# Nanobody substitutions against a LexA family transcriptional regulator

The surface covered by this nanobody is a mostly greasy patch of strands, edged by loops that offer polar backbone groups. It belongs to a LexA family transcriptional regulator from Enterobacterales, a family best known for the repressor of the bacterial SOS response. Everything here, structures and outcomes alike, is computed; no binding has been measured.

Target sequence: MGFPSPAADYTEKPISLDALCIHKPHATYFMRAGQAYLRAGIQKGATLVVDASVKPFDGSIVIVALGGEFVVKRLRLHPAPALLPLDYAGTPVPIDLDDMDENNATRIFGVMTYCVNDMRTAEFDDTPYGIDS

Starting nanobody sequence: QVQLQESGGGLVQPGGSLRLSCIASGRTSSIFAVGWFRQVPGKERTFVSGINFIIDSTYYVNSVKGRFTISRDRAKNTVYLQMNSLKPEDTAVYYCAALAQYSDEFYWGQGTQVTVSS

Folding the sequences together gives this model.
């Protein structure tokens, strides 16, 4: 006769998106995706969680001043630093993170950490490649 | 919704100084970064200086480093660009832009003209 062990007393806390996504509330900001970036898993109207205190890393999605505007790009650090489009098919733009030349001025203002898509209004990349051409 | 208004532009001699202001109104507490940009006619707009409100970082392009200073007056919802030792090459329309929480837009002012000539 074996005694049943008590079920492991796993008292689960209720899941909260704030608890999952916001590790540094004082450095975390929310934005809306004004367009879809479907290959990055970002739907139009998604809530984007941006942490201005996170050090950018290889593959991170960054808000950056590039050329004459603020833009959202993917950072590549290897083999050399460059910015890539999120939603595909662009040539990497080489950057120098240690030098702020006016012609190539690039400054990272935050790292996206999470994306919350509203699946009720989901947009999918279901358009065949090369449509209309 | 955030509205930005630049002021402080004008005509100045080389070596002179100007202070630009970017006054924010509306949902100003949502702003987490501001950048200054400038545009010479016939050329693309370029980044000049920026401030990240969250980590209190300031950024400058090399051509203005040591001459320009970006700062913030939180109580007045204003970001300043102090421009010293001005050169003819600094002649441009200067714009401020803001990054704001809960927005799918980047907010822009209408610009202020800075002219550096003798």
């Amino acid at each position: 006769m074996g005694f049943p062990s008590p079920a492991a007393d796993y008292t689960e806390k209720p899941i909260s998106l704030d608890a999952l996504c916001i590790h540094k509330p004082h450095a975390t900001y929310f934005m809306r995706a004004g367009q879809a970036y479907l290959r990055a898993g970002i739907q139009k109207g998604a809530t984007l969680v941006v942490d201005a205190s996170v050090k950018p890393f290889d593959g991170s999605i960054v808000i950056v001043a590039l050329g004459g505007e603020f833009v959202v790009k993917r950072l590549r650090l290897h083999p050399a630093p460059a910015l890539l489009p999120l939603d595909y098919a662009g040539t990497p733009v080489p950057i120098d993170l240690d030098d702020m030349d006016e012609n190539n001025a690039t400054r990272i203002f935050g790292v996206m950490t999470y994306c919350v898509n509203d699946m009720r209004t989901a947009e999918f990349d279901d358009t065949p490649y090369g449509i209309d051409s | 919704q955030v509205q930005l208004q630049e002021s402080g532009g004008g005509l100045v001699q080389p070596g002179g100084s100007l202070r630009l202001s970017c006054i924010a109104s509306g949902r100003t507490s949502s702003i987490f970064a501001v950048g200054w940009f400038r545009q010479v006619p016939g050329k693309e707009r370029t980044f000049v200086s920026g401030i990240n409100f969250i980590i209190d970082s300031t950024y400058y392009v090399n051509s203005v480093k040591g001459r320009f200073t970006i700062s913030r007056d939180r109580a007045k919802n204003t970001v300043y660009l102090q421009m010293n030792s001005l050169k003819p090459e600094d002649t441009a329309v200067y714009y401020c832009a803001a990054l704001a929480q809960y927005s799918d837009e980047f907010y822009w002012g209408q610009g202020t003209q800075v002219t550096v000539s003798s």

Residues are numbered sequentially along each chain, not by an antibody scheme. At the start, the nanobody's CDR3 lies over the target's Phe30, Met31, Arg32 and Phe70. CDR2 reaches Ala27, Tyr29, Ala52 and Phe109, and framework residues Phe37, Arg45 and Phe47 line the stretch from Ala65 to Phe70. Each mutant below is compared with the working design, meaning the best one at that point.

## 1. Y102L/F106N

Two CDR3 substitutions, Y102L and F106N, are made together. The mutant is strongly favored by the calculation over the starting design, and both changes are carried forward. Tyr102 packs on the target's Phe30 and pairs with it backbone to backbone; Leu102 keeps both contacts. Phe106 packs on Met31 and Phe70, whereas Asn106 stays against Phe70 and adds a side-chain hydrogen bond to its backbone. That new polar contact may account for the gain, though this pair alone cannot separate the two substitutions.

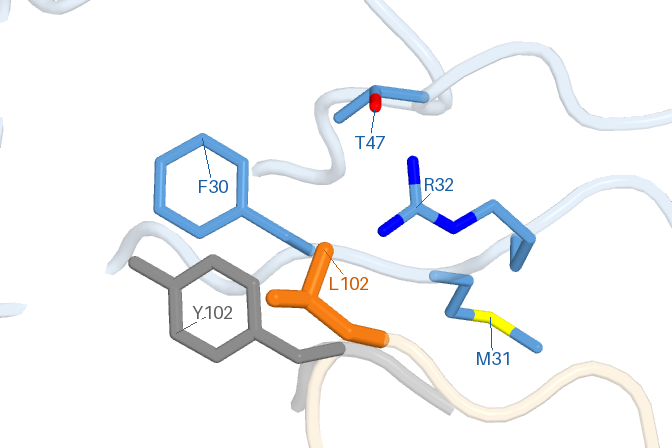
Close-up of Y102L, with the old side chain in gray, the new one in orange, and the target's Phe30, Met31, Arg32 and Thr47 in blue. The close-ups each come from a single predicted structure, whose polar contacts are dashed; the description keeps to bonds found in a majority of the models.

## 2. N106W

The substitution N106W falls at the CDR3 position beside the target's Phe70. The mutant is predicted to bind far worse, so Asn106 stays. Trp106 still packs on Phe70, but the hydrogen bond to that residue's backbone is gone. Nearby, the binder's Arg45 loses its contacts with Gly68, apart from the backbone pairing, and Phe37 loses Glu69. The likely reason is that a bulky aromatic ring cannot replace the polar contact and also disturbs its neighbors.

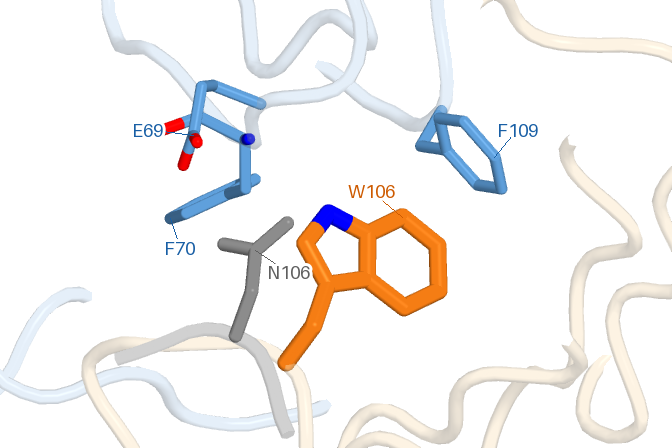
Close-up of N106W near the target's Glu69, Phe70 and Phe109.

## 3. Q101L/L102Q

Q101L and L102Q swap the order of a polar and a greasy residue in CDR3. This mutant is strongly disfavored by the calculation, and the working design is unchanged. Gln101 packs on the target's Tyr29 and hydrogen-bonds to the backbone of Phe30; Leu101 keeps only the packing. Gln102 retains the backbone pairing with Phe30 and gains a hydrogen bond to Arg32, but no longer packs on Phe30. Leucine's inability to make the side-chain hydrogen bond may contribute, but the two effects are not separated.

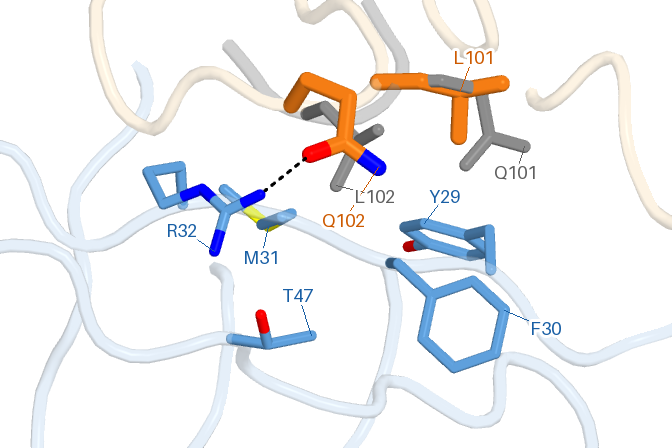
Close-up of L102Q and Q101L near the target's Tyr29, Phe30, Met31, Arg32 and Thr47.

## 4. G50D/S103A

G50D in CDR2 is combined with S103A in CDR3. Together they are predicted to impair binding severely, and neither is kept. Gly50 makes only slight contact with the target's Phe109, while Asp50 packs there and on Arg107, with which it forms a salt bridge. Ala103 preserves the backbone pairing with Arg32. Elsewhere, Ala33 loses Phe109, Phe37 loses Glu69, and Arg45 loses its backbone pairing with Gly68. The contacts do not settle the cause, but the modelled salt bridge is clearly not enough to rescue the mutant.

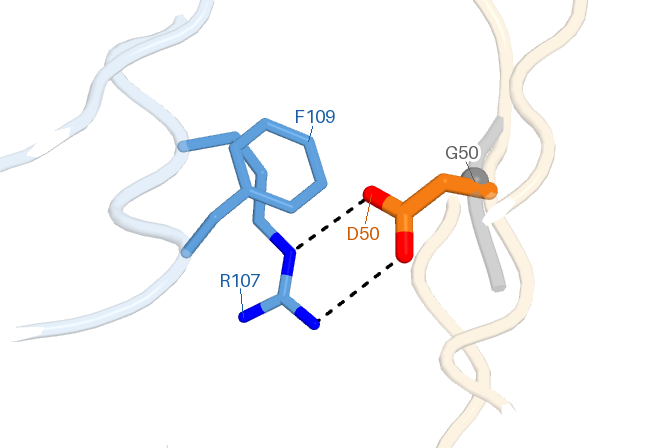
Close-up of G50D near the target's Arg107 and Phe109.

## 5. Q101A/N106E

Two CDR3 substitutions, Q101A and N106E, are made at once. The calculation ranks the mutant far below the working design, which stands. Ala101 has only a faint contact with the target's Phe30, in place of glutamine's packing on Tyr29 and hydrogen bond to the Phe30 backbone. Glu106 loses asparagine's contacts with Phe70 and sits near Glu69. Repulsion between those two negative charges is a plausible part of the problem, although the loss at position 101 may matter as well.

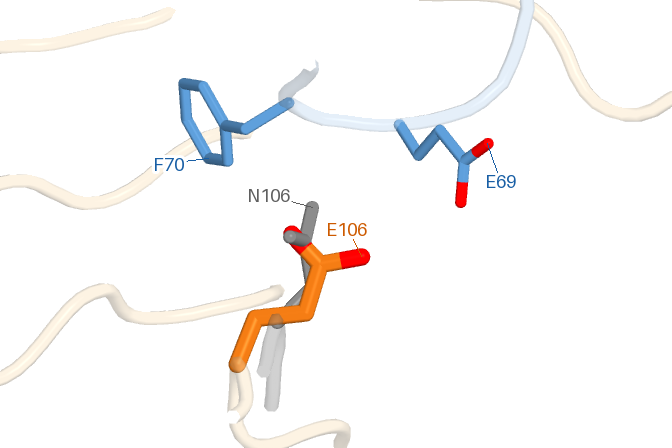
Close-up of N106E near the target's Glu69 and Phe70.

## 6. I51M/L99F

I51M in CDR2 accompanies L99F in CDR3. The pair is predicted to bind far worse than the working design, and both original residues remain. Ile51 touches the target's Phe109 only lightly, and Met51 has no lasting contact. Phe99 keeps leucine's packing on Phe70 and adds Met31, so its own contacts look no poorer. The losses lie in the framework: Phe37 leaves Glu69, and Arg45 gives up its hydrogen bonds with Gly68. Phenylalanine's larger size may push the binder out of register there, but I51M could also be responsible.

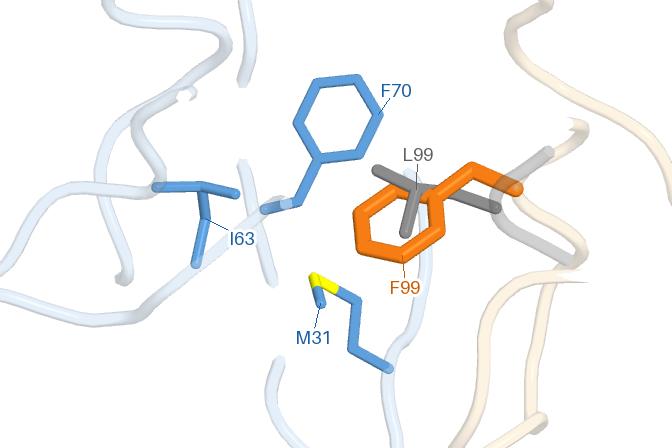
Close-up of L99F near the target's Met31, Ile63 and Phe70.

## 7. L99E

L99E places a charged residue at a greasy CDR3 position. The mutant is disfavored by the calculation by a wide margin, and Leu99 is retained. In the working design, Leu99 packs on the target's Phe70. The model gives no dependable placement for the mutant, so its new contacts cannot be read. A negative charge is probably a poor match for this hydrophobic surface, where it would have to give up water without an evident partner.

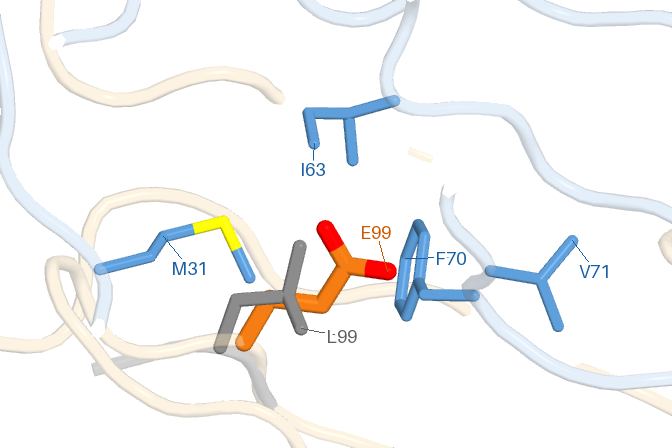
Close-up of L99E, laid onto the earlier design's pose, near the target's Met31, Ile63, Phe70 and Val71.

## 8. S57R

S57R changes a CDR2 residue at the rim of the interface. The substitution is predicted to improve binding, and Arg57 joins the working design. Ser57 has no lasting contact with the target; Arg57 reaches Asn103 and Ala105, but only lightly. Arginine's greater length explains the extra reach, yet such slight contacts do not fully explain the gain.

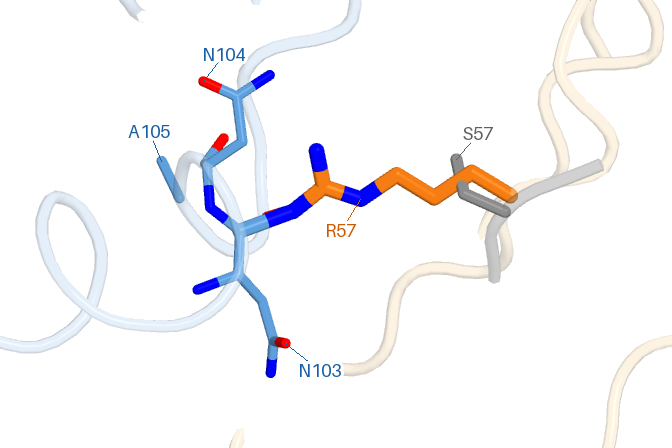
Close-up of S57R near the target's Asn103, Asn104 and Ala105.

## 9. I54P

I54P replaces one greasy CDR2 residue with another. The mutant is predicted to bind about as well as the working design, which is left as it was. Ile54 packs on the target's Ala27 and Tyr29, and Pro54 packs on the same two residues. The level result fits a site that needs a nonpolar side chain more than a particular shape.

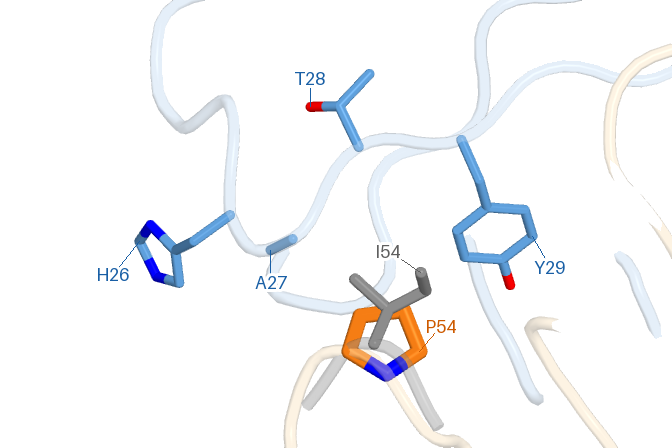
Close-up of I54P near the target's His26, Ala27, Thr28 and Tyr29.

## 10. G35R/G50S

G35R in CDR1 and G50S in CDR2 both replace glycines. The calculation strongly disfavors the mutant, and both glycines are kept. Gly35 lies just within reach of the target's Phe70, and Gly50 of Phe109. No trustworthy pose emerges for the mutant, so there are no new contacts to interpret. Bulk is a likely difficulty, above all for the long, charged arginine, but the pair does not show how much each substitution costs.

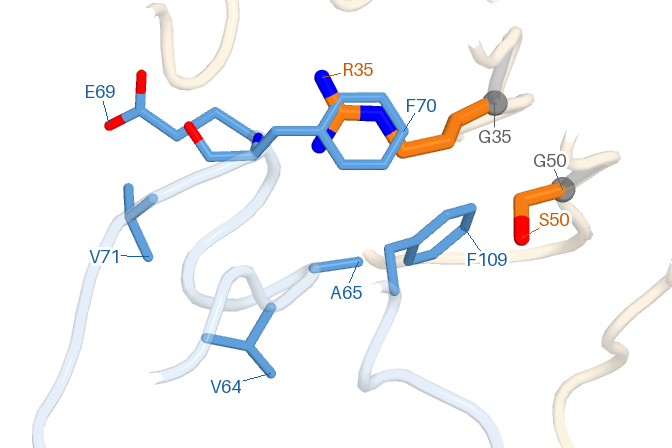
Close-up of G35R and G50S, laid onto the earlier design's pose, near the target's Val64, Ala65, Glu69, Phe70, Val71 and Phe109.

## 11. L102G

L102G removes the side chain at this CDR3 position. Predicted binding is essentially unchanged, and Leu102 stays in the working design. Leu102 packs on the target's Phe30 and pairs with its backbone; Gly102 loses the packing but keeps the pairing. Next to it, Asp104 takes over the backbone pairing with Arg32 from Ser103 and gains a side-chain hydrogen bond to the backbone of Gly34. The leucine side chain therefore seems to add little here, perhaps because these neighboring contacts compensate.

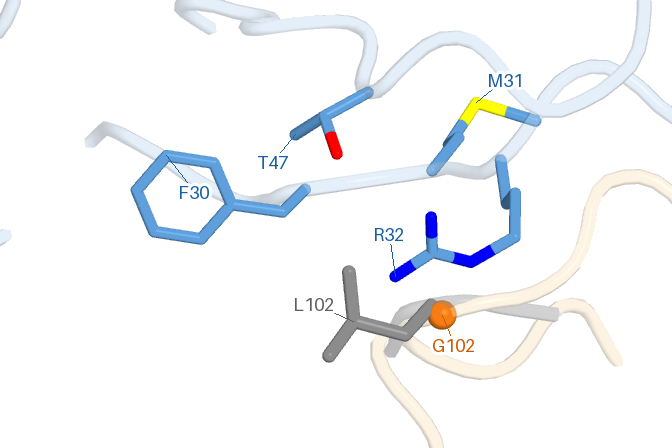
Close-up of L102G near the target's Phe30, Met31, Arg32 and Thr47.

## 12. G35S

G35S is a single, small substitution in CDR1. Even so, the mutant is predicted to bind far worse, and Gly35 remains. Glycine only grazes the target's Phe70, whereas Ser35 packs against it. At the same time, the binder's Phe37 loses its own packing on Phe70. A reasonable inference is that the added size, though small, displaces a better greasy contact.

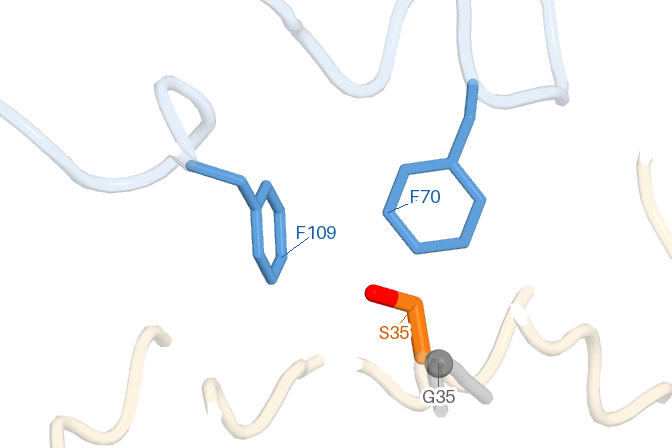
Close-up of G35S near the target's Phe70 and Phe109.

## 13. S103I

S103I puts a branched greasy side chain near the middle of CDR3. The mutant is favored by the calculation, and Ile103 is carried forward. Ser103 offers only a backbone pairing with the target's Arg32. Ile103 keeps it and packs on Met31, Arg32, Ala33, Tyr37, Leu48, Val72 and Met112. The binder's Phe32 also gains Val50 and Ile63, while Gln101 and Leu102 lose their hydrogen bonds with Phe30. Filling a largely nonpolar pocket probably outweighs those losses.

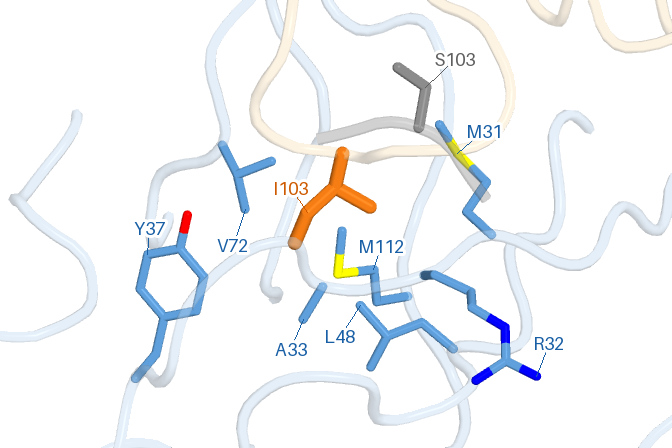
Close-up of S103I, with the old binder laid onto the new pose, near the target's Met31, Arg32, Ala33, Tyr37, Leu48, Val72 and Met112.

## 14. A33M

A33M lengthens a greasy side chain in CDR1. The mutant scores level with the working design in predicted binding, and Ala33 stays. Both residues pack on the target's Phe70 and Phe109. Elsewhere, Ala97 gains packing on Phe70, but Tyr59 loses its packing on Ile108 and its hydrogen bond to that residue's backbone. Methionine's extra length brings no new partner of its own, which fits the lack of change.

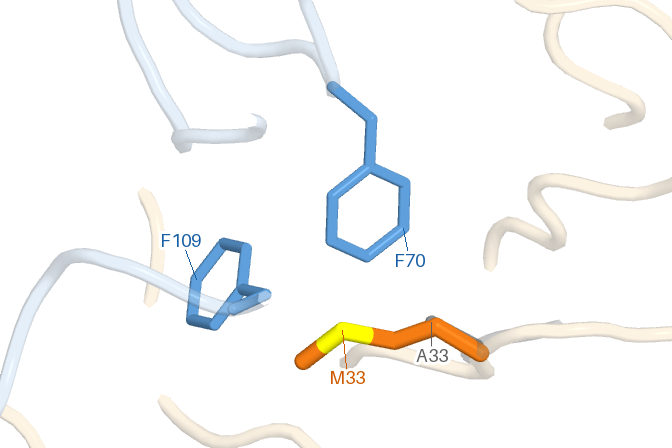
Close-up of A33M near the target's Phe70 and Phe109.

## 15. L102Y/N106F

L102Y and N106F put aromatic rings at two CDR3 positions. This mutant is predicted to bind worse, and the working design keeps Leu102 and Asn106. Tyr102 extends leucine's packing on the target's Arg32 to Ala33 and Gly34. Phe106 still packs on Phe70 but loses asparagine's hydrogen bond to its backbone. Phe32 also gives up Val50 and Ile63. The missing polar contact at position 106 is a likely contributor, though the pair does not isolate it.

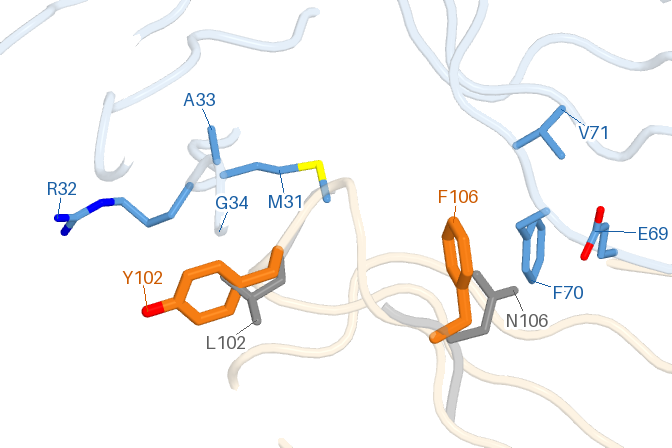
Close-up of L102Y and N106F near the target's Met31, Arg32, Ala33, Gly34, Glu69, Phe70 and Val71.

## 16. Y59F

Y59F removes a single hydroxyl group from CDR2. The calculation finds no meaningful difference in binding, so Tyr59 is left in place. Tyr59 packs on the target's Ile108 and Phe109 and hydrogen-bonds to the backbone of Ile108. Phe59 loses that bond but packs on the same two residues. The aromatic ring seems to supply most of what this position contributes.

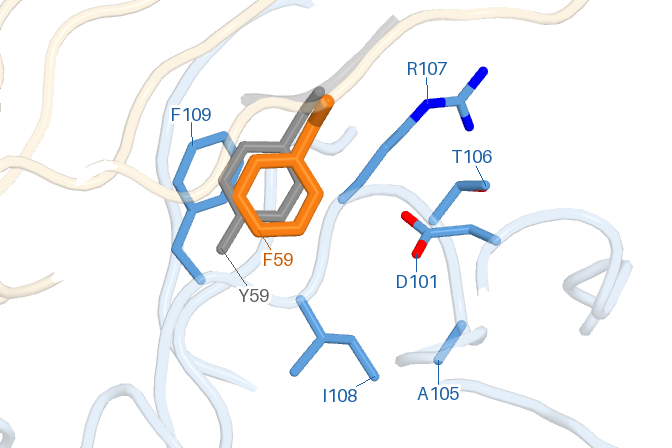
Close-up of Y59F near the target's Asp101, Ala105, Thr106, Arg107, Ile108 and Phe109.

## 17. N106L

N106L exchanges a polar CDR3 side chain for a greasy one of similar size. The mutant is predicted to bind far worse, and Asn106 is retained. Leu106 packs on the target's Glu69 and Phe70 but cannot make asparagine's hydrogen bond to the Phe70 backbone. Phe32 loses Val50 and Ile63 as well. Since the two side chains are close in size, lost polarity is the likelier cause.

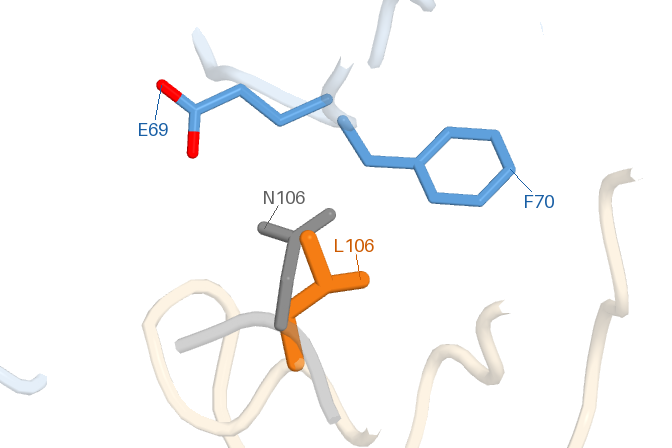
Close-up of N106L near the target's Glu69 and Phe70.

## The best design

The best design overall is the S103I mutant, which carries Y102L, F106N, S57R and S103I. It is predicted to bind far better than the starting nanobody, and its modelled interface is confident.

Final nanobody sequence: QVQLQESGGGLVQPGGSLRLSCIASGRTSSIFAVGWFRQVPGKERTFVSGINFIIDRTYYVNSVKGRFTISRDRAKNTVYLQMNSLKPEDTAVYYCAALAQLIDENYWGQGTQVTVSS

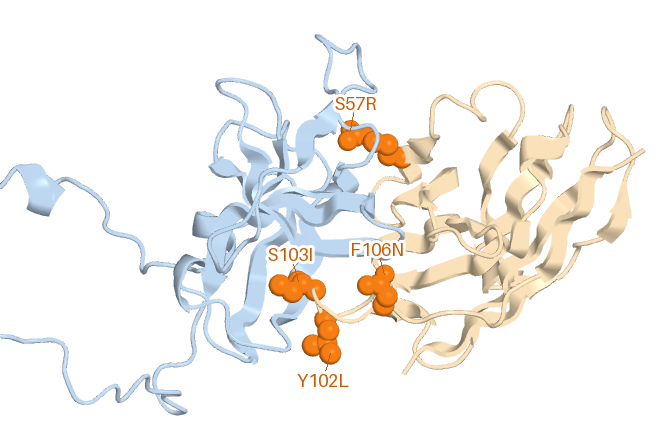
The whole final complex, with the target in pale blue, the binder in pale orange, and the side chains that differ from the start as orange spheres.

## What this target wants from a binder

The predictions favor a greasy CDR3 core with one well-placed polar side chain. Position 106 is the clearest case: asparagine bonds to the backbone of the target's Phe70, and tryptophan and leucine, each tested alone, are strongly disfavored. Glutamate and phenylalanine also fare worse there, though only in pairs. Position 103 favors isoleucine, which fills the pocket around Met31, Leu48, Val72 and Met112. Position 99 favors leucine; glutamate is strongly disfavored, while the case against phenylalanine is blurred by its partner, I51M.

Gly35 is best left without a side chain, since even serine is costly. Gly50 may be similar, but both of its substitutions came in pairs. Gln101 is also best kept, with the same caution. Arginine at position 57 is favored, for reasons the contacts leave unclear; in the final model it hydrogen-bonds to the backbone of Ala52.

Other positions are more forgiving. Ile54 tolerates proline, Ala33 tolerates methionine, Tyr59 tolerates phenylalanine and Leu102 tolerates glycine, all with little predicted change. What to avoid is a negative charge against the greasy strands or close to the target's Glu69, and added bulk where the binder backbone lies close to Phe70. A new contact is no guarantee either: the salt bridge from Asp50 to Arg107 appears in a mutant that is strongly disfavored.